A glutamate on a helix of the target, a DUF559 domain-containing protein from Hyphomicrobiales, sits ringed by the light-chain loops of an antibody Fv. The heavy chain covers the neighbouring surface, including a phenylalanine near the target's C terminus.

Target sequence: MERFKARARSLRASQTNAEAKLWQALRNRRLARWKFRRQHPIDRYVVDFVTLDGKLTVEVDGATHSTSSELKRDEARTKVLEACGFLVVRVTNTDVYENLEGVLETIETSLRFE

Starting antibody: VH: QVQLQESGPGLVKPSETLSLTCTVSGFSVGRGQSHWVRQAPGKGLEWLGVIVGNRSTGYNTPFTSRLTISVDTSKNQFSLKLSSVTAADTAVYYCARLESPATWHWGQGTLVTVSS VL: EIVLTQSPDFQSVTPKEKVTITCRASQSVGSSLHWYQQKPDQSPKLLIKHASTLESGIPSRFSGSGSGTDFTLTINSLEAEDAATYYCQQLFYSSITFGQGTKLEIK

Folding the sequences together gives this model.
């Protein structure tokens, strides 16, 4: 239990740092003039990032899922967001740290064709 | 491991519609970007268009009147239809997907010949 | 429309030599310029992403540089297996475009 809780706190801290790094690139209309918001409620969920005009959310995930129940919850979350009209772009902490330009390119090109 | 496989007729008559399907495994076709690219024999790569998720499309300008790209999420496939084909449409057709940021996957390609 | 112009169109090269291929964009594409290798009867294979980042599994003799409009793919100490056609690709604007290709042959 204690090791599990310590690992969970470490994962949340790493995810927060990755989210902060991505936010610096999205804030103030820095990505092709799109307005992004962070920690925004949609239906029953709070999404990491969203552009309402572009109908697109970005989710920063901390790690590969280890159980079938975690995978099912992620899929259910994604389906709800999609039913609300949002495209979901899902990236990892590693993507943000090591391939930020690829993360931004994927987001921008997904918005470009609307 | 993401894998892409093109399928469809290898021979199409002039004036008819070229129709191809890309079957995707390892990732949901309802997310990411699904692209078609072609290469005429001995020529370079030519981007045809994209469908983003299962909602919006972008087509290369010469093809806007003839090209339709679509997604079937139940079969995890995306498709190309190119109408009113001529011999100039003879090419190897590739499906390609942008999955995970900056990660591109390509199919093996399929030759389509437009001939009487 | 963004035109990507590669140089040279064709080059015959001796093994172990350094090879340089250039790509010029008609307008700035920032760093959104990628390099592909294509061998006969094969699909394109990504080598370099975002002008200079080596794709996983690609030998370190490949490198890329440049930003804006002028980009270079370099092969240090060419090997026989590097005989192929090389394409640059931009993903910055509303349509994706490729350069016309550079064919490398081994002498």
């Amino acid at each position: 239990m204690e090791r599990f809780k310590a690992r969970a706190r470490s994962l949340r801290a790493s995810q927060t740092n990755a989210e902060a790094k991505l936010w610096q690139a999205l804030r103030n209309r820095r990505l092709a003039r799109w307005k992004f918001r962070r920690q925004h409620p949609i239906d029953r969920y709070v999404v990491d990032f969203v552009t309402l005009d572009g109908k697109l959310t970005v989710e920063v995930d901390g790690a590969t899922h280890s159980t079938s129940s975690e995978l099912k919850r992620d899929e259910a979350r994604t389906k709800v967001l999609e039913a609300c009209g949002f495209l979901v772009v899902r990236v990892t902490n590693t993507d943000v740290y090591e391939n930020l330009e690829g993360v931004l390119e994927t987001i921008e090109t997904s918005l470009r064709f609307e | 491991q993401v894998q892409l496989q093109e399928s469809g007729p290898g021979l199409v008559k002039p004036s008819e519609t070229l129709s191809l399907t890309c079957t995707v495994s390892g990732f949901s076709v309802g997310r990411g970007q699904s692209h078609w690219v072609r290469q005429a024999p001995g020529k370079g790569l030519e981007w045809l268009g994209v469908i983003v998720g299962n909602r919006s499309t972008g087509y290369n300008t010469p093809f806007t009147s003839r090209l339709t790209i679509s997604v079937d999420t139940s079969k995890n496939q995306f498709s190309l239809k190119l109408s009113s084909v001529t011999a100039a449409d003879t090419a190897v057709y590739y499906c390609a997907r942008l999955e995970s940021p900056a990660t591109w996957h390509w199919g093996q390609g399929t030759l389509v010949t437009v001939s009487s | 429309e963004i035109v990507l112009t590669q140089s040279p169109d064709f080059q015959s090269v001796t093994p172990k030599e350094k090879v340089t291929i250039t790509c010029r964009a008609s307008q700035s594409v920032g760093s959104s310029l990628h390099w592909y290798q294509q061998k006969p009867d094969q699909s394109p294979k990504l080598l370099i992403k975002h002008a200079s980042t080596l794709e996983s599994g690609i030998p370190s003799r490949f490198s890329g540089s440049g930003s804006g409009t002028d980009f270079t793919l370099t092969i240090n100490s060419l090997e026989a297996e590097d005989a192929a056609t090389y394409y640059c690709q931009q993903l910055f604007y509303s349509s994706i475009t490729f350069g016309q290709g550079t064919k490398l042959e081994i002498k």

Numbering is sequential along each chain, making these target residues E105 and F113. All structures and binding changes here are computed, not measured. Each step is made from, and compared with, the best design so far.

What consequence does heavy-chain L98->F have for binding?

Result: Predicted binding becomes stronger. In CDR-H3, leucine only grazes target T106 and T109, whereas phenylalanine rests against E105 and T106, probably filling spare room beside the helix. Heavy-chain Q33 and H35 also gain contact with target F113. The substitution is kept.

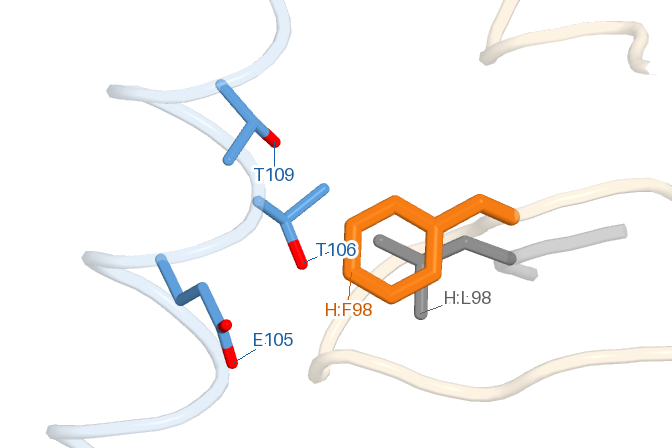
Heavy-chain L98->F, with the old side chain gray, the new one orange and target E105, T106 and T109 blue. The close-ups each come from a single predicted structure, whose polar contacts are dashed; a bond that most other predictions lack is treated as absent in the text.

Is heavy-chain S56->K + S100->V predicted to strengthen or weaken binding?

Result: It is predicted to strengthen it. In CDR-H2, lysine retains contact with target E114 and adds a hydrogen bond to the G54 backbone. In CDR-H3, serine meets only target T106, while valine also reaches the hydrophobic V91 and V103. Either substitution could be responsible, and both carry forward.

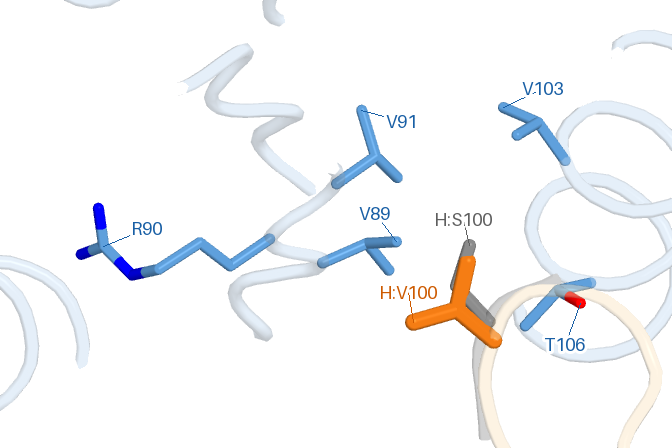
Heavy-chain S100->V beside target V91, V103 and T106.

What does heavy-chain F98->H + light-chain H34->K do to the interaction?

Result: Nothing notable; the modelled interaction holds. The new histidine hydrogen-bonds to target E105, and the CDR-L1 lysine replaces a hydrogen bond to E105 with a salt bridge. However, light-chain S32 and H50 lose their bonds to that glutamate, suggesting an even exchange of partners. Neither substitution is kept.

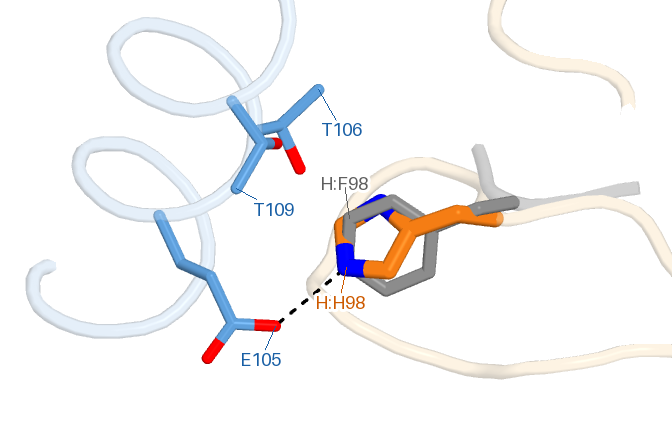
Heavy-chain F98->H beside target E105, T106 and T109.

Does heavy-chain R31->K + light-chain S94->P enhance binding?

Result: No, it greatly reduces predicted binding. The CDR-H1 arginine forms salt bridges with target E75 and E82, but the shorter lysine merely brushes T78. In CDR-L3, proline stays as marginal to target R112 and F113 as serine. The lost bridges are a likely cause, though proline may also strain its loop.

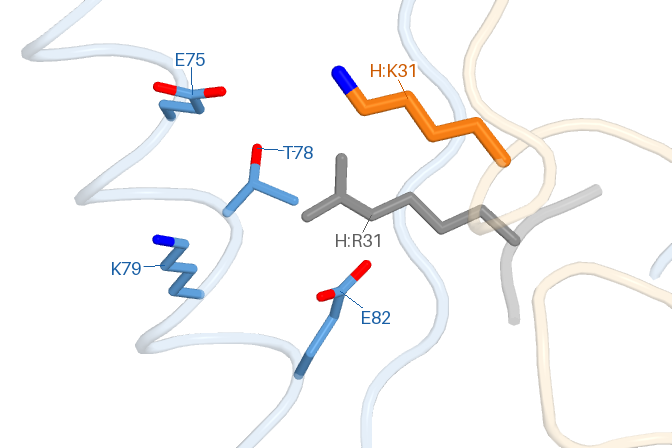
Heavy-chain R31->K near target E75, T78 and E82.

After heavy-chain P101->G, how well is the antibody expected to bind?

Result: Probably less well than before. This CDR-H3 proline lies against target D95, N99 and G102, with a backbone hydrogen bond to N99. Glycine only skims N99 and T106, and neighbouring heavy-chain A102 loses its contacts with target G102 and T106. The ring plausibly supplies both surface and loop rigidity.

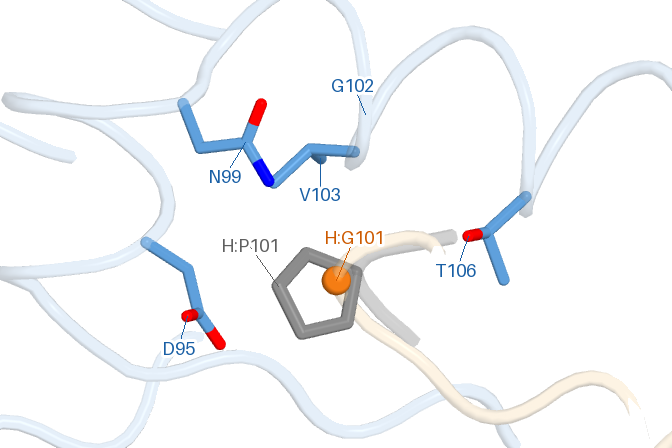
Heavy-chain P101->G near target D95, N99 and G102.

Does heavy-chain P101->K weaken or strengthen binding?

Result: It weakens predicted binding sharply. Of proline's target partners, lysine keeps only D95, without forming a salt bridge, and heavy-chain A102 again loses its hold. A long, charged side chain seems a poor replacement for the compact ring.

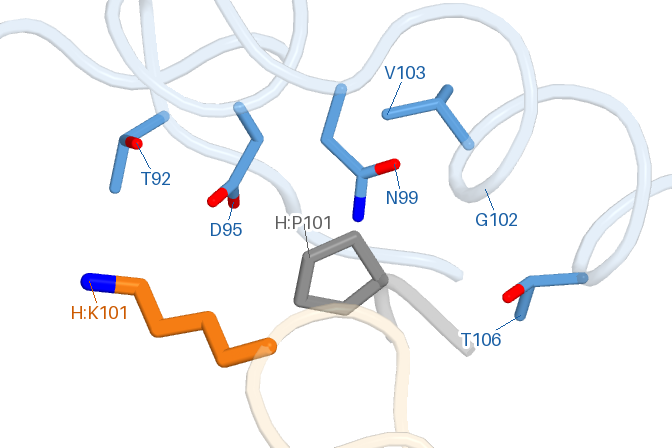
Heavy-chain P101->K near target D95, N99 and G102.

What consequence does heavy-chain R31->H have for binding?

Result: Computed binding becomes weaker. Histidine hydrogen-bonds to target E82, but the salt bridges to E75 and E82 disappear. Being shorter and mostly neutral, it apparently offers too little in return.

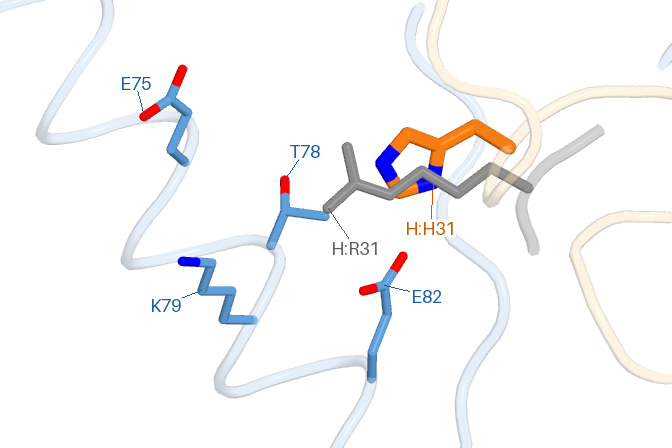
Heavy-chain R31->H near target E75, T78 and E82.

Is heavy-chain T57->F + light-chain H50->L predicted to strengthen or weaken binding?

Result: It is predicted to weaken it greatly. In CDR-L2, leucine touches target E101 and E105 but cannot make histidine's hydrogen bonds to N99 and E105. In CDR-H2, phenylalanine, like threonine, hardly reaches target F113 and E114. The missing bonds may matter, but the two effects cannot be separated.

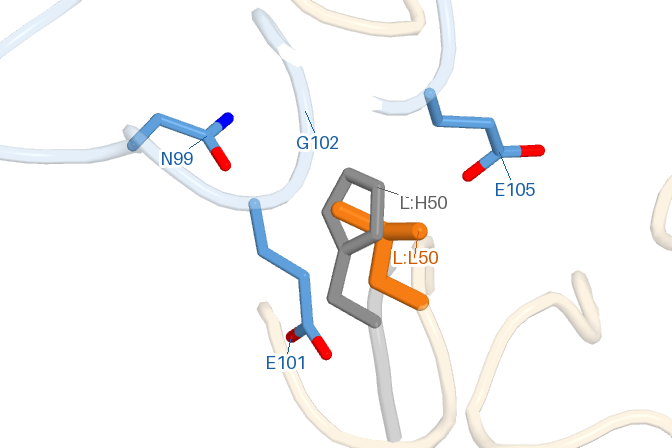
Light-chain H50->L among target N99, E101 and E105.

What does heavy-chain Q33->H do to the interaction?

Result: It loosens the modelled interaction considerably. The CDR-H1 glutamine hydrogen-bonds to target T109 and S110, while histidine touches both but bonds only to S110. Heavy-chain V100 also loses target V103. A flexible amide probably suits these neighbouring hydroxyl-bearing residues better than a rigid ring.

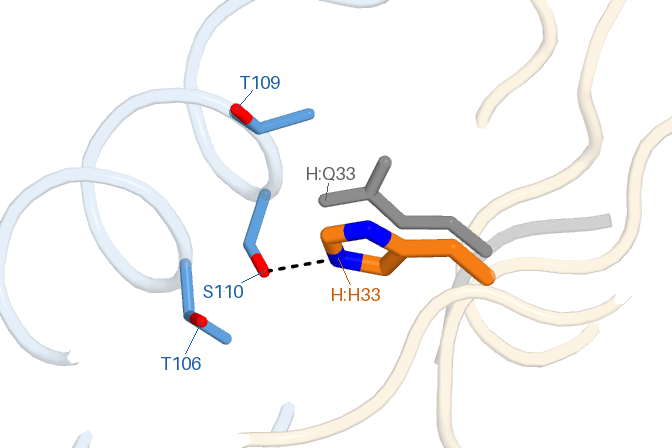
Heavy-chain Q33->H beside target T109 and S110.

Does heavy-chain R31->Q enhance binding?

Result: No, predicted binding is essentially unaltered. Glutamine gives up the salt bridges but settles against target T78, E82 and V88, hydrogen-bonding to E82 and the V88 backbone. These contacts seem to compensate, so positive charge may be dispensable here. The best design so far retains arginine.

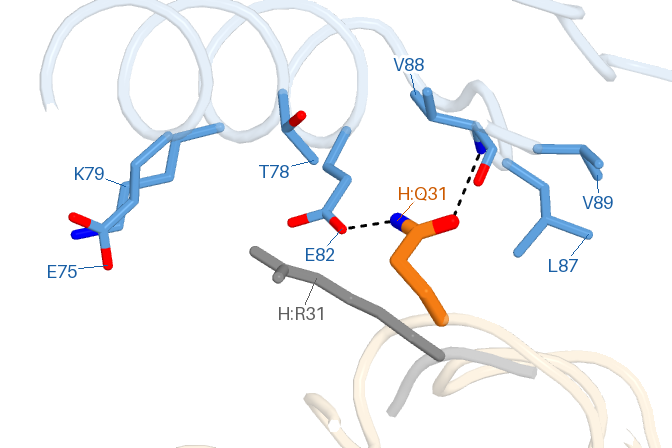
Heavy-chain R31->Q near target T78, E82 and V88.

After heavy-chain V100->L, how well is the antibody expected to bind?

Result: Probably less well than before. Leucine keeps target V91 and T106 but misses V103, and heavy-chain P101 loses target G102. Both side chains are hydrophobic, so the difference likely lies in valine's shorter, beta-branched shape.

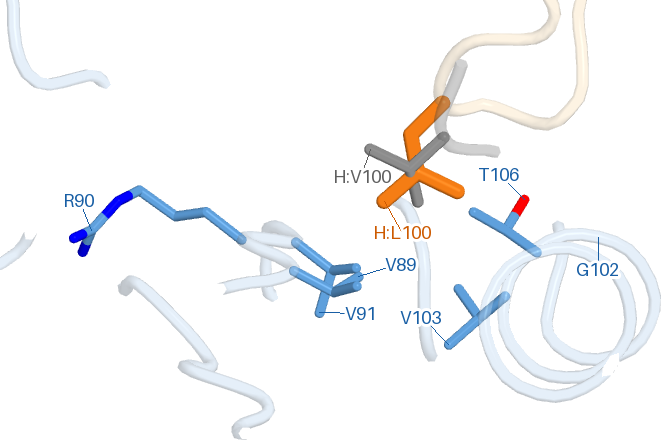
Heavy-chain V100->L beside target V91, V103 and T106.

Does heavy-chain V100->Y weaken or strengthen binding?

Result: It weakens computed binding by a wide margin. Tyrosine loses target V91 and V103 and scarcely meets T106, while heavy-chain P101 no longer nestles against target N99. The ring appears too large for the space valine occupies.

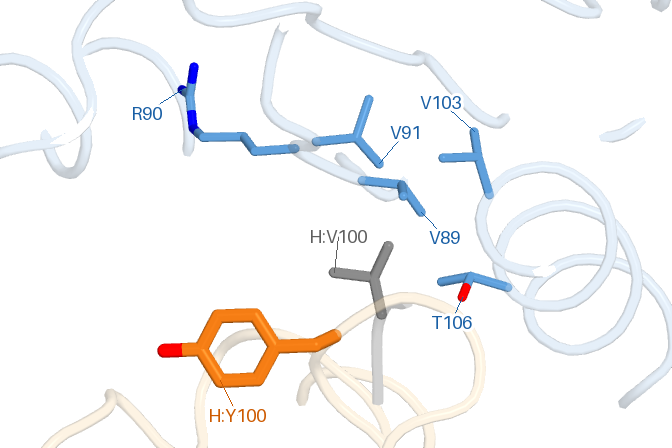
Heavy-chain V100->Y beside target V91, V103 and T106.

What consequence does light-chain L91->N have for binding?

Result: Predicted binding becomes weaker. This CDR-L3 position keeps its backbone hydrogen bond to target R112 but stops leaning on E105, and light-chain S32 loses its bond to that glutamate. Leucine's nonpolar bulk may help hold E105 among its polar partners.

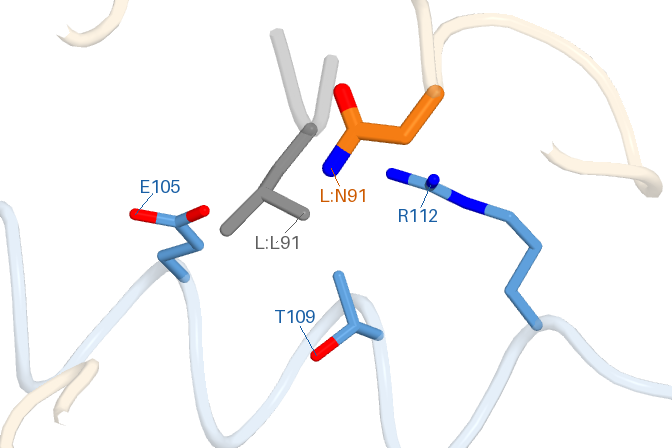
Light-chain L91->N near target E105, T109 and R112.

Is light-chain H50->Y predicted to strengthen or weaken binding?

Result: It is predicted to weaken it severely. Tyrosine still hydrogen-bonds to target E105 and trades the bond to N99 for one to the E101 backbone. Light-chain S32 loses its bond to target E105, as does heavy-chain K56 to target G54. The larger ring may disturb the surrounding polar network.

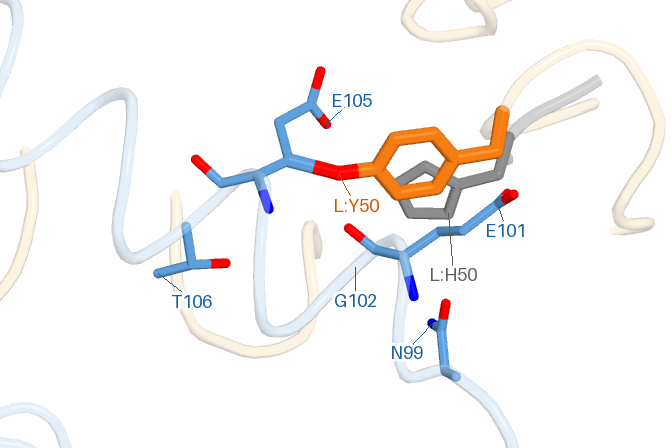
Light-chain H50->Y among target N99, E101 and E105.

What does heavy-chain T57->W do to the interaction?

Result: It greatly loosens the predicted interaction. Threonine makes only glancing contact with target F113 and E114. The tryptophan cannot be placed reliably, so contacts do not explain the loss.

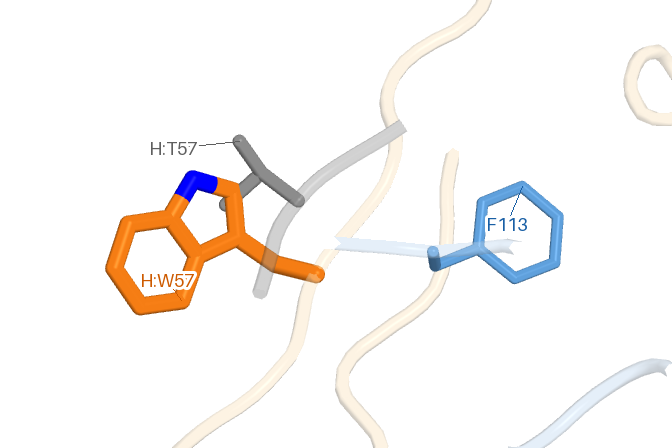
Heavy-chain T57->W with target F113.

Does light-chain Y93->S enhance binding?

Result: Yes, it enhances predicted binding. Both residues hydrogen-bond to target R112 through the CDR-L3 backbone, so local contacts do not explain the gain. Elsewhere, heavy-chain P101 picks up target V103, perhaps reflecting a small shift in fit. The substitution is kept.

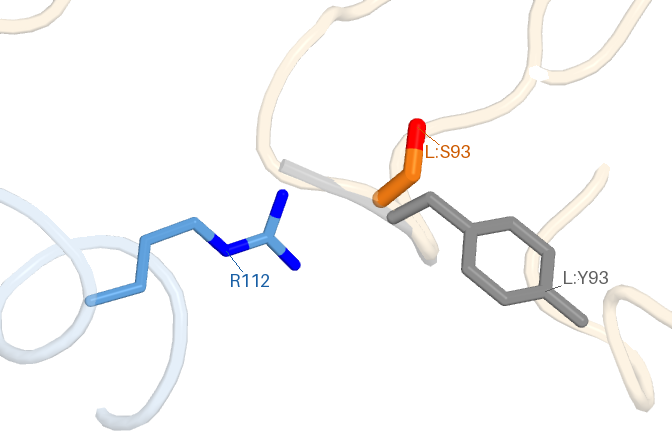
Light-chain Y93->S beside target R112.

Which design comes out best overall?

It combines heavy-chain S56->K + L98->F + S100->V with light-chain Y93->S. It is predicted to bind far better than the starting antibody, and its interface is modelled with confidence.

Final antibody: VH: QVQLQESGPGLVKPSETLSLTCTVSGFSVGRGQSHWVRQAPGKGLEWLGVIVGNRKTGYNTPFTSRLTISVDTSKNQFSLKLSSVTAADTAVYYCARFEVPATWHWGQGTLVTVSS VL: EIVLTQSPDFQSVTPKEKVTITCRASQSVGSSLHWYQQKPDQSPKLLIKHASTLESGIPSRFSGSGSGTDFTLTINSLEAEDAATYYCQQLFSSSITFGQGTKLEIK

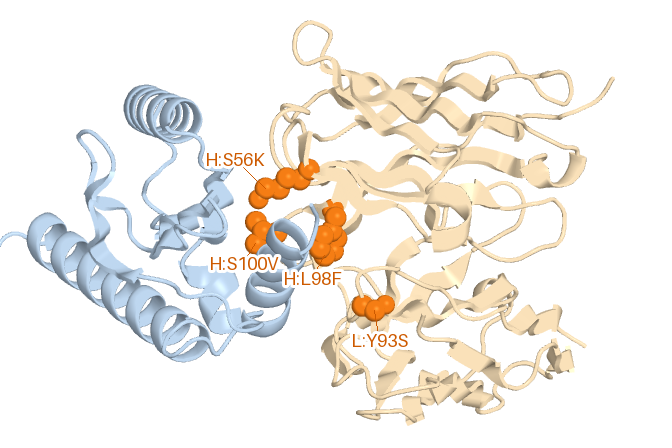
The final complex, with the target pale blue, the antibody pale orange and the side chains that differ from the start as orange spheres.

What does this target want from a binder?

The predictions favor a closely fitted, nonpolar CDR-H3. Heavy-chain F98 lies against target T106, a compact heavy-chain V100 meets target V91 and V103, and a rigid heavy-chain P101 sits by target D95, N99 and G102.

Around that core, they favor well-placed polar groups. Light-chain S32, H34 and H50 hydrogen-bond to target E105, with light-chain L91 as a nonpolar support. Heavy-chain Q33 bonds to target T109 and S110, and arginine or glutamine at heavy-chain 31 engages target E82. Near the C terminus, heavy-chain W47 and V50 cover target F113, and heavy-chain K56 reaches target G54 and E114, though its own contribution is untested. Target R112 is held by the CDR-L3 backbone, where serine is preferred to tyrosine at light-chain 93.

In the heavy chain, the predictions argue against histidine at 31 or 33, tryptophan at 57, leucine or tyrosine at 100, and glycine or lysine at 101. In the light chain, they disfavor tyrosine at 50 and asparagine at 91. Heavy-chain K31 with light-chain P94, and heavy-chain F57 with light-chain L50, also fare poorly, but that evidence applies only to the pairs.